# Editing an antibody interface against HicB

The target is the bacterial protein HicB, annotated as a pilus assembly protein: MKPEDRYHRFVRWSDEDQCYIGYCPDLYFGGTCHGEQEEATYAELCSIVRDEIAHRLAKGEVLPKPAVRATRDLDFAAA

The starting binder is an antibody Fv with a heavy and a light chain: VH: QVQLQQSDAELVKPGASVKISCKASGYNVQYFEIHWVKQKPEQGLEWIGYIILKDGTTKYNEKFKGKATLTADKSSSTAYMQLNSLTSEDSAVYFCKMEATEYWGQGTTLTVSS VL: DIVMTQSQKFMSTSLGNRVSVTCKASQNVDDDLAWFQQKPGQSPKTLIYSASNRVSGVPDRFTGSGSGTDFTLTINNVQSEDLAEYFCQQHNRSPRTFGGGTKLEIK

Predicted structure:
């Protein structure tokens, strides 16, 4: 398991910017990369997160505890 | 660590133009929106727009179209804001701010005086 | 444009007290709200993002709450260094807009 696998990452549509924006809330509190294509934006987001973690570890920094998680929807079992 | 260093205060005459710089240093800065904000004494904050260093993509508050022009020099990691046809209403402190981080530039004071 | 209203322009309090700064959006902005602190003579600093998430290094006594249109920044156990102006900002829709600010004085 790579260090970045512990951090929730997602892409969502921005009405403000009329594009997709990548997020990793445990590392950045705002939007990071932008793109017209959802999958390409996610790939760029993953690259940013990998590079950020590698940079922090090289400087001897302690990585933040992963706090942001996807919500499980228990109603899936009822359906 | 991301830092934003802005150019020095300017004293200019009405009708002139000015170009304010915001040098970004740190990791991954080329991907992030660099926002510009105007603060007049006792009048609060107004959002001007943003630029992305990587490709020069801009977005403007409609109120500032024609007043402000945002440009970037990717090789020096510097964003610029040019303000045209200056009047006393443009006298303010102007901040740059990186979207993905907590940090603001130190501010650039513009004084437009006859 | 989404109007952000901070109804209290000034607040006075004593050390150790609890204060609440409010911010109301003219339409739903989801959680796309940030709180900034600006001390006299300084640039703004981000305290809270996504309505309730503290920026690293911000003391636990600062708490953001709310969603949609009604938001609150609560400062518990107010300290002398909390003398500042506090602004909210929405980034749900362009143009981004700020509240008018609330100046906190310490008596």
């Amino acid at each position: 398991m790579k260090p970045e696998d512990r951090y929730h990452r997602f892409v969502r549509w921005s009405d403000e910017d009329q594009c997709y924006i990548g997020y990793c809330p445990d590392l950045y509190f705002g939007g990071t990369c932008h793109g017209e294509q959802e999958e390409a934006t996610y790939a760029e987001l993953c690259s940013i997160v990998r590079d950020e973690i590698a940079h922090r570890l090289a400087k001897g920094e302690v990585l933040p505890k992963p706090a942001v998680r996807a919500t499980r929807d228990l109603d899936f079992a009822a359906a | 660590q991301v830092q934003l260093q802005q150019s020095d205060a300017e004293l200019v005459k009405p009708g002139a133009s000015v170009k304010i710089s915001c040098k970004a240093s740190g990791y991954n800065v080329q991907y992030f929106e660099i926002h510009w904000v105007k603060q007049k004494p006792e009048q609060g904050l107004e959002w001007i727009g943003y630029i992305i260093l990587k490709d020069g993509t801009t977005k403007y508050n409609e109120k500032f179209k024609g007043k402000a022009t945002l440009t970037a020099d990717k090789s020096s990691s510097t964003a610029y804001m040019q303000l045209n046809s200056l009047t006393s209403e443009d006298s303010a402190v102007y901040f740059c701010k990186m979207e993905a981080t907590e940090y603001w530039g130190q501010g650039t004071t513009l004084t437009v005086s006859s | 444009d989404i109007v952000m209203t901070q109804s209290q322009k000034f607040m006075s309090t004593s050390l150790g007290n609890r204060v609440s700064v409010t911010c109301k959006a003219s339409q739903n902005v989801d959680d796309d709200l940030a709180w900034f602190q600006q001390k006299p003579g300084q640039s703004p600093k981000t305290l809270i993002y996504s309505a309730s998430n503290r920026v690293s290094g911000v003391p636990d006594r600062f708490t953001g709450s709310g969603s949609g249109t009604d938001f609150t920044l609560t400062i518990n156990n107010v300290q002398s260094e909390d003398l500042a102006e506090y602004f909210c900002q929405q980034h749900n829709r362009s143009p981004r807009t700020f509240g008018g600010g609330t100046k906190l004085e310490i008596k």

The site on the target spans an acidic loop carrying E16 and D17, a loop from Y28 to G31, strand residues including I21, T32 and H34, and a helical face running from E44 past H55. Numbering is sequential along each chain and follows no antibody scheme. Every structure and binding outcome here is computed, and none has been tested by experiment. Each round edits the best design so far, called the incumbent, and is judged against it.

## The acidic loop and its surroundings

Round 1 pairs heavy Y31->H with heavy Y50->N. Heavy Y31 rests against target E44 and I48, while heavy Y50 touches and hydrogen-bonds to target D17. The predicted call is reduced binding, so the starting design stays. The variant cannot be placed reliably on the target. Shrinking two tyrosines may remove support from separate parts of the site, though neither edit is tested alone.

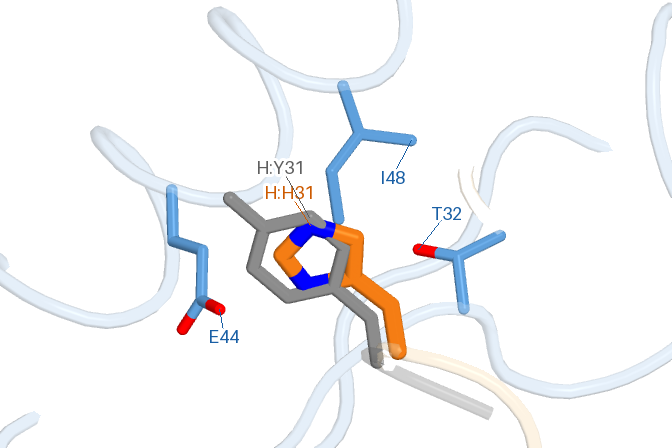
Heavy Y31->H near target T32, E44 and I48, with the old side chain in gray, the new one in orange and target residues in blue. Each close-up shows one of several predicted models, with close polar atoms joined by dashes; the description keeps to bonds found in a majority of the models.

Round 2 makes light N92->M and light S94->R in CDR-L3, where both original residues only graze target E16. The computed verdict is a large gain, and both edits enter the incumbent. Light R94 lies against target E16, hydrogen-bonds to it through its own backbone and forms a salt bridge with target D17. Light M92 still hardly reaches the target, and heavy K59 and light R96 each give up some contact with target E16. A long, positive side chain beside an acidic loop is the likeliest explanation, but the methionine may contribute.

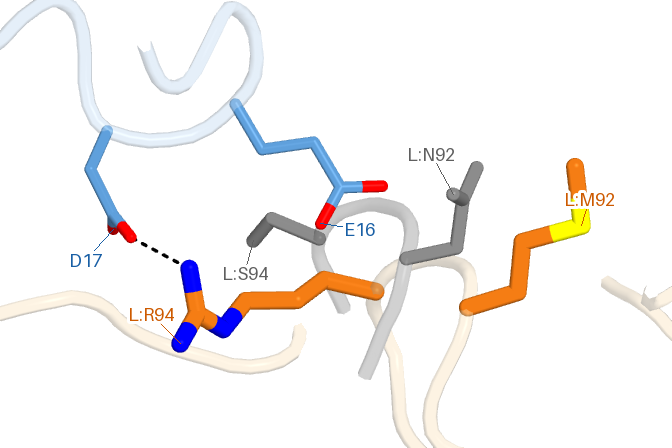
Light S94->R and N92->M beside target E16 and D17.

## Around target F29 and the patches flanking it

Round 3 combines heavy A100->H with light V55->I. Heavy A100, in CDR-H3, touches target Y28 and shares a backbone-to-backbone hydrogen bond with target F29, which light V55 also contacts. This variant probably binds much less strongly and is set aside. Light I55 keeps its contact, and the histidine spreads over target F29 to G31, bonding to their backbone. However, heavy E33 lets go of target H34, and heavy Y50 loses its bond to target D17. The added bulk may shift the antibody enough to break contacts elsewhere.

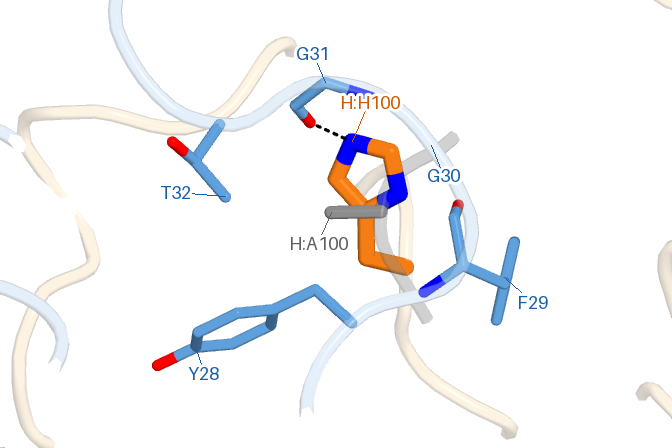
Heavy A100->H with target Y28, F29, G30, G31 and T32.

Round 4 tries heavy Y27->Q and light R94->D. The tyrosine lies against target D51 and H55, and the arginine engages target E16 and D17. The prediction is sharply reduced binding, and the incumbent stands. No dependable bound structure emerges. An aspartate facing two acidic residues would be expected to repel them, and losing the aromatic ring may add to the cost.

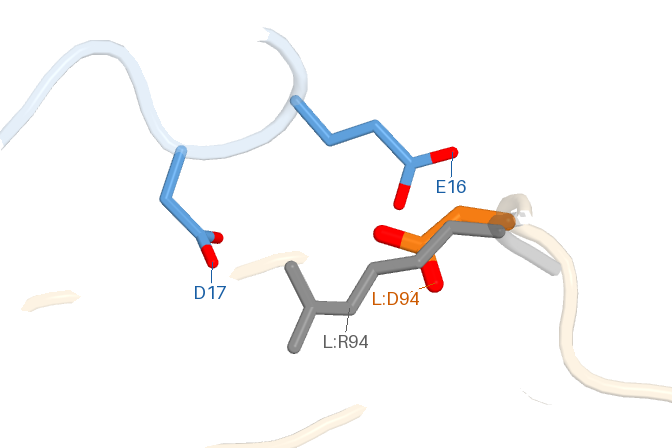
Light R94->D, laid onto the earlier design's pose, beside target E16 and D17.

Round 5 joins heavy A100->N to light Y49->M. The alanine meets target Y28 and the backbone of target F29, and the framework tyrosine also leans on F29. The modelled verdict is a large loss, so neither edit is kept. Light M49 still touches target F29, while heavy N100 retains the backbone bond and adds a bond to target G31. Yet heavy E33 and Y50 lose the same contacts as in round 3, which suggests that space at heavy position 100 is tight.

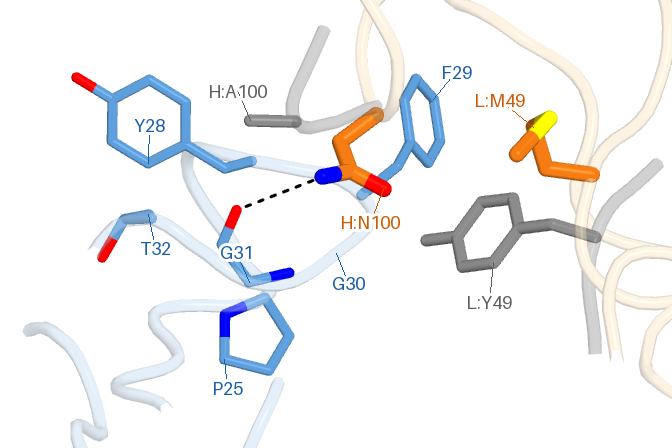
Heavy A100->N and light Y49->M with target P25 and Y28 through T32.

Round 6 makes heavy Y31->K, heavy F32->Y and light Y49->I. Heavy Y31 covers target C33, E44 and I48, heavy F32 sits against target Y28 and T32, and light Y49 meets target F29. The variant probably binds far less strongly and is dropped. Its position on the target is uncertain, so contacts cannot explain the result. Changing three aromatic side chains together may disturb too much packing.

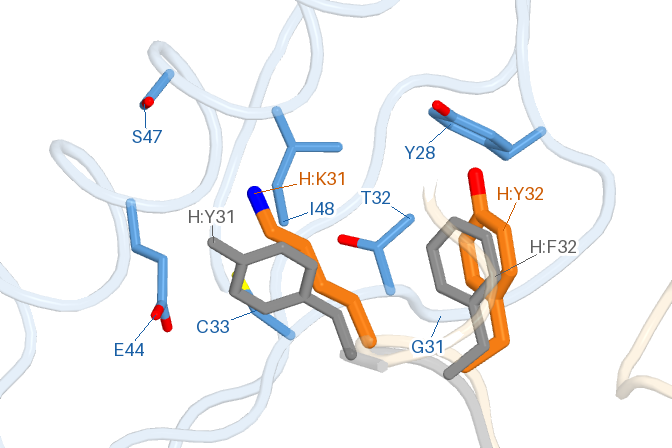
Heavy Y31->K and F32->Y, laid onto the earlier design's pose, near target Y28, T32, C33, E44 and I48.

Round 7 tests heavy A100->G alone, removing the methyl group from the residue that touches target Y28 and bonds to target F29. The predicted call is enhanced binding, and the glycine is carried forward. The backbone bond survives without the Y28 contact. Heavy Y27 gains packing and a hydrogen bond with target E52, and light T46 meets target F29 as heavy E102 eases away. Glycine's small size or flexibility probably lets CDR-H3 settle more comfortably against the target loop.

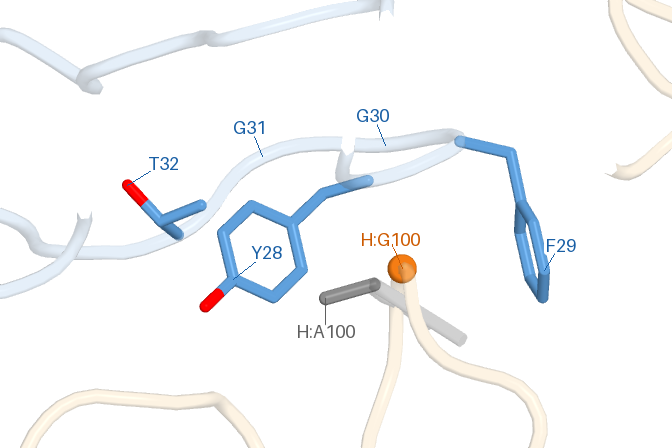
Heavy A100->G with target Y28 through T32.

## CDR-H1, the strands and the helical face

Round 8 brings heavy E33->R, heavy I34->M and light M92->R. Heavy E33 touches and hydrogen-bonds to target H34 but sits near the like charge of target D17. Heavy I34 has no steady target contact, and light M92 only brushes target E16. The computed verdict is a large loss, leaving the incumbent unchanged. Heavy R33 reaches target I21 and the backbone of T32, light R92 pairs with target D15, and heavy M34 stays off the target. Among other shifts, heavy Y27 loses its bond to target E52, and heavy N28 and Y31 lose some packing. CDR-H1 may have been displaced, but no single edit can be blamed.

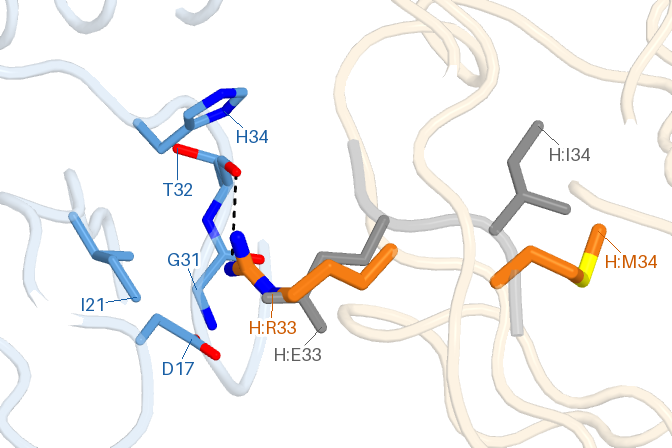
Heavy E33->R and I34->M near target D17, I21, G31, T32 and H34.

Round 9 makes only heavy Y27->G. This tyrosine lies across target E52 and H55 and hydrogen-bonds to E52. The variant probably binds much less strongly, so the tyrosine stays. Glycine makes no lasting contact, and light V55 also parts from target F29. Because the edit stands alone, it is good evidence that the ring matters, probably by covering the helix and perhaps by steadying its own loop.

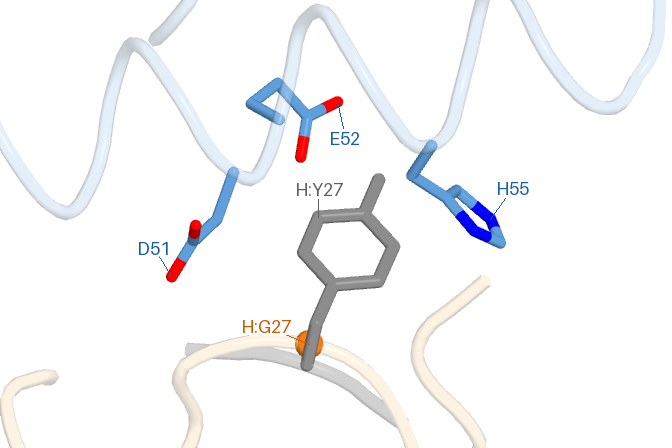
Heavy Y27->G facing target D51, E52 and H55.

Round 10 introduces heavy Y27->L, heavy N28->L and heavy G100->L. Heavy Y27 contacts target E52 and H55, heavy N28 touches target I48 and bonds to its backbone, and heavy G100 bonds to the backbone of target F29. The predicted call is greatly reduced binding, and all three are discarded. The complex has no trustworthy arrangement. Leucine cannot replace the side-chain hydrogen bonds of tyrosine or asparagine, and it probably crowds heavy position 100.

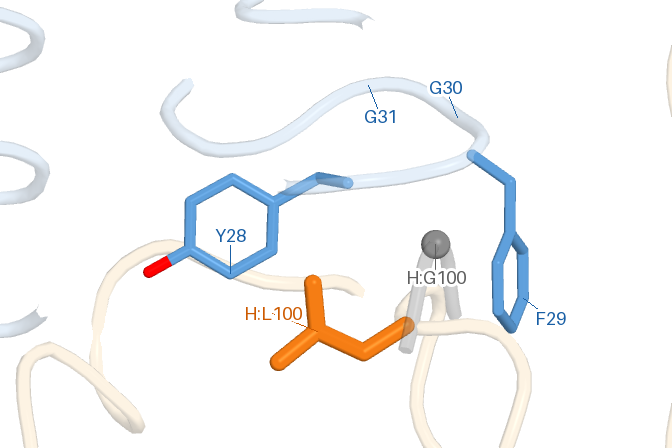
Heavy G100->L, laid onto the earlier design's pose, with target Y28 through G31.

Round 11 combines heavy N28->G, heavy T101->Q and light D30->E. The asparagine holds target I48, the threonine rests on target Y28, and the aspartate has no regular target partner. The modelled verdict is a large loss, and the incumbent holds. With no reliable binding geometry, the cause is open, although the two heavy edits are the stronger suspects because they alter existing contacts.

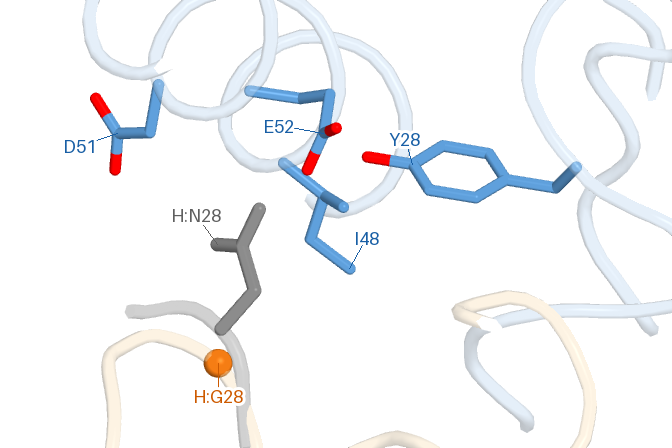
Heavy N28->G near target Y28, I48, D51 and E52.

## Charged and polar contacts across the site

Round 12 tries heavy E102->D, light V55->T and light R94->H. Heavy E102 skims target F29, light V55 presses against it, and light R94 has salt bridges to target E16 and D17. The variant probably binds about as strongly, so the incumbent remains. Heavy D102 and light T55 both contact target F29. Light H94 loses the salt bridges but keeps the packing and its backbone bond to target E16. Light R93 takes over from light R96 in pairing with E16, so neighboring positive residues may be able to cover for one another.

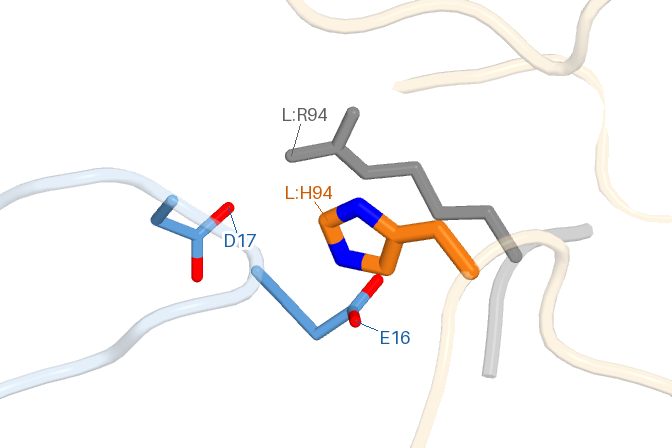
Light R94->H beside target E16 and D17.

Round 13 pairs heavy Y27->H with heavy N28->D. The tyrosine contacts target E52 and H55, and the asparagine bonds to the backbone of target I48. The predicted call is reduced binding, and neither edit is adopted. Histidine preserves much of the ring's role, including the bond to target E52. Heavy D28 still touches target I48 but loses the hydrogen bond and sits near target D51. Trading a hydrogen-bond donor for a negative charge beside an acidic helix is the more plausible cost.

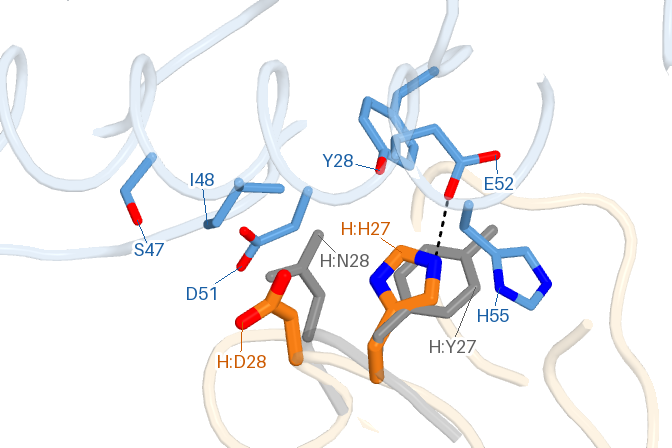
Heavy Y27->H and N28->D with target Y28, S47, I48, D51, E52 and H55.

Round 14 makes heavy E33->R, light Y49->T and light H91->T. Heavy E33 bonds to target H34 close to the negative target D17, light Y49 leans on target F29, and light H91 has no steady contact. The computed verdict is a gain, and all three edits join the incumbent.

Heavy R33 now forms a salt bridge with target D17, besides touching target I21 and bonding to the backbone of T32. Light T49 stays against target F29 and adds a bond to its backbone, while light T91 just grazes target E16. Heavy D55 picks up the bond to target H34, though heavy Y27 leaves target E52. Turning repulsion into attraction plausibly helps. Still, the same arginine lacks that salt bridge in round 8, so any benefit seems to depend on the accompanying edits.

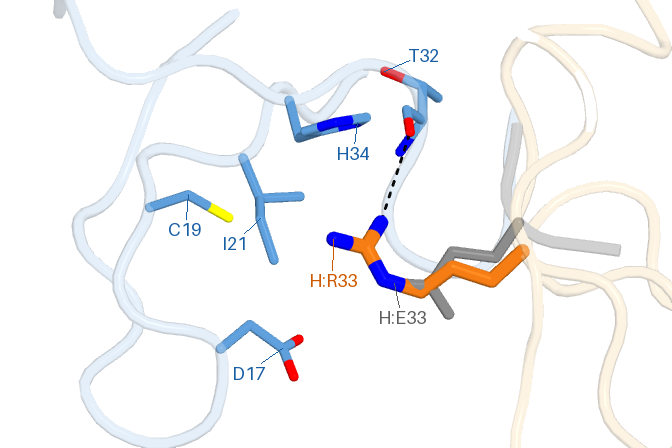
Heavy E33->R among target D17, C19, I21, T32 and H34.

## The two target loops and the adjoining strand

Round 15 combines heavy F32->L, heavy E102->V and light R93->M. The phenylalanine sits against target Y28 and T32, while the other two make only glancing contact with target F29 and E16, respectively. The variant probably binds far less strongly and is not kept. No clear bound arrangement is found, so the contacts offer no explanation.

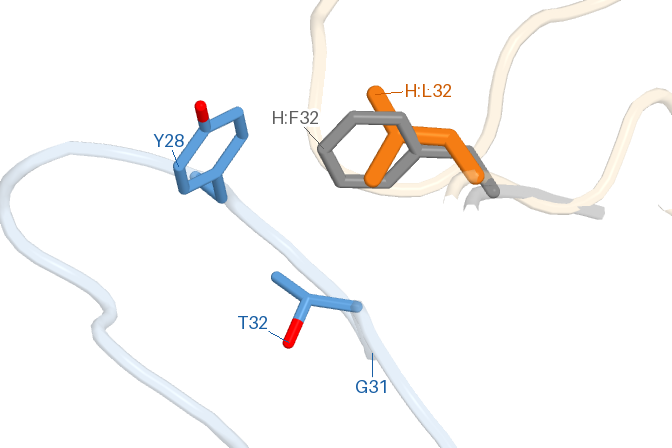
Heavy F32->L near target Y28, G31 and T32.

Round 16 tries heavy D55->S, light T49->Y and light R94->T. Heavy D55 bonds to target H34, light T49 bonds to the backbone of target F29, and light R94 engages target E16 and D17. The predicted call is strongly reduced binding, and the incumbent stays. The serine loses target H34, the tyrosine touches target F29 without the bond, and the threonine holds target E16 but has no salt bridge to D17. Heavy R33 also leaves target I21 and T32. These losses probably add up.

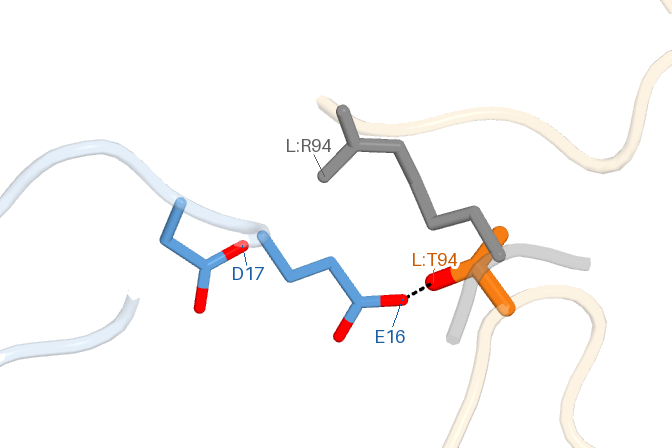
Light R94->T beside target E16 and D17.

Round 17 makes heavy F32->L, light S56->G and light R96->L. Heavy F32 contacts target Y28 and T32, light S56 touches target F29, and light R96 bridges to target E16 and D17. The modelled verdict is neutral, so nothing is carried forward. Heavy L32 keeps both partners, light G56 scarcely reaches target F29, and light L96 leaves the target. Heavy R33 and Y50 also lose their bonds to target D17, and the contacts do not explain why this costs so little. Leucine appears tolerable at heavy position 32, which points to the other edits, or the combination, in round 15.

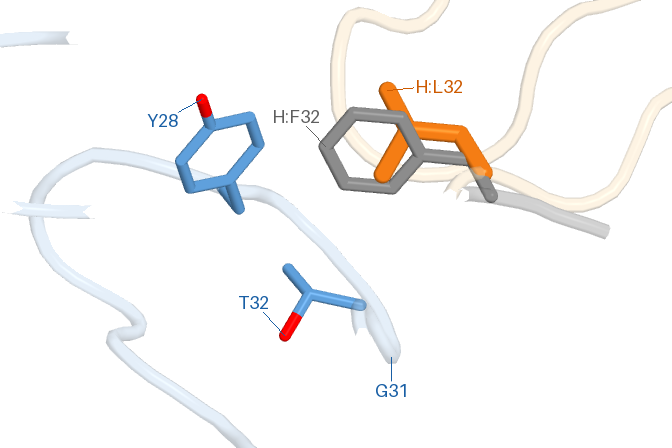
Heavy F32->L with target Y28, G31 and T32.

Round 18 tests heavy G100->L alone, where glycine shares a backbone hydrogen bond with target F29. The variant probably binds much less strongly, and glycine stays. The antibody can no longer be positioned with confidence. Crowding is the likely cause, in keeping with the histidine and asparagine variants and with glycine's advantage over alanine.

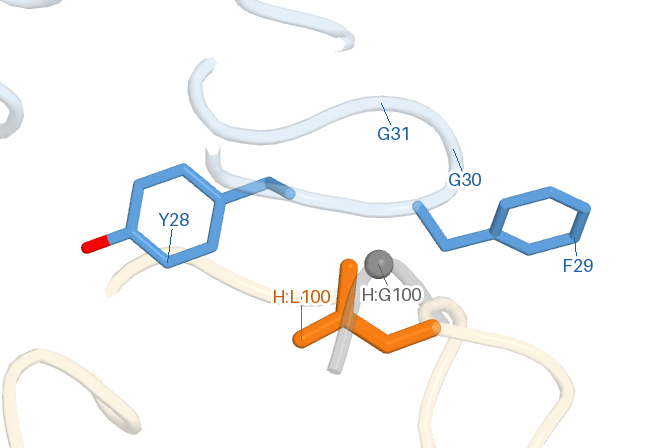
Heavy G100->L near target Y28, F29, G30 and G31.

## The whole interface

The best design overall is the incumbent from round 14: VH: QVQLQQSDAELVKPGASVKISCKASGYNVQYFRIHWVKQKPEQGLEWIGYIILKDGTTKYNEKFKGKATLTADKSSSTAYMQLNSLTSEDSAVYFCKMEGTEYWGQGTTLTVSS VL: DIVMTQSQKFMSTSLGNRVSVTCKASQNVDDDLAWFQQKPGQSPKTLITSASNRVSGVPDRFTGSGSGTDFTLTINNVQSEDLAEYFCQQTMRRPRTFGGGTKLEIK

It carries heavy E33->R and A100->G, together with light Y49->T, H91->T, N92->M and S94->R. Its interface is modelled with confidence, and it is predicted to bind far better than the start.

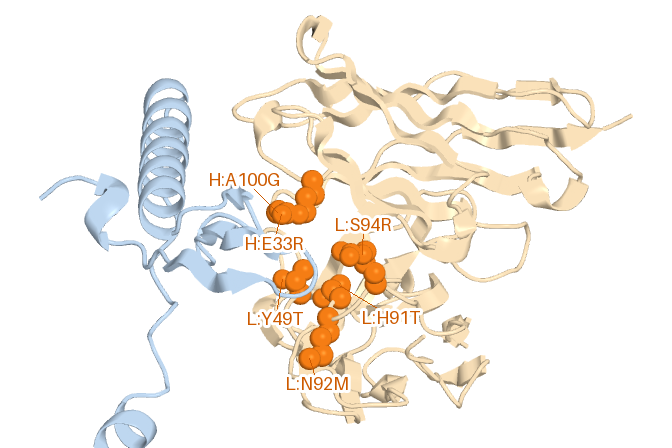
The final complex, with the target in pale blue, the binder in pale orange and side chains that differ from the start as orange spheres.

The clearest preferences come from single edits. The predictions favor glycine at heavy position 100, where backbone meets backbone at target F29, and tyrosine over glycine at heavy position 27, against the helix near target H55.

The rest is inferred from combined edits. Along the helix, the predictions favor a neutral hydrogen-bond donor at heavy 28 and tyrosine at heavy 31. Heavy 32 suits a hydrophobic side chain against target Y28 and T32, whether phenylalanine or, in one setting, leucine. Threonine at light 49 can both touch and bond to target F29, and aspartate at heavy 55 supplies a partner for target H34. Around target E16 and D17, the favored design places heavy Y50 and arginines at heavy 33, light 94 and light 96, although either light arginine can be replaced in some combinations.

The predictions argue against bulk at heavy 100, stripping the side chain from heavy 27, negative charge at heavy 28 or light 94, and giving up several aromatic or polar contacts at once.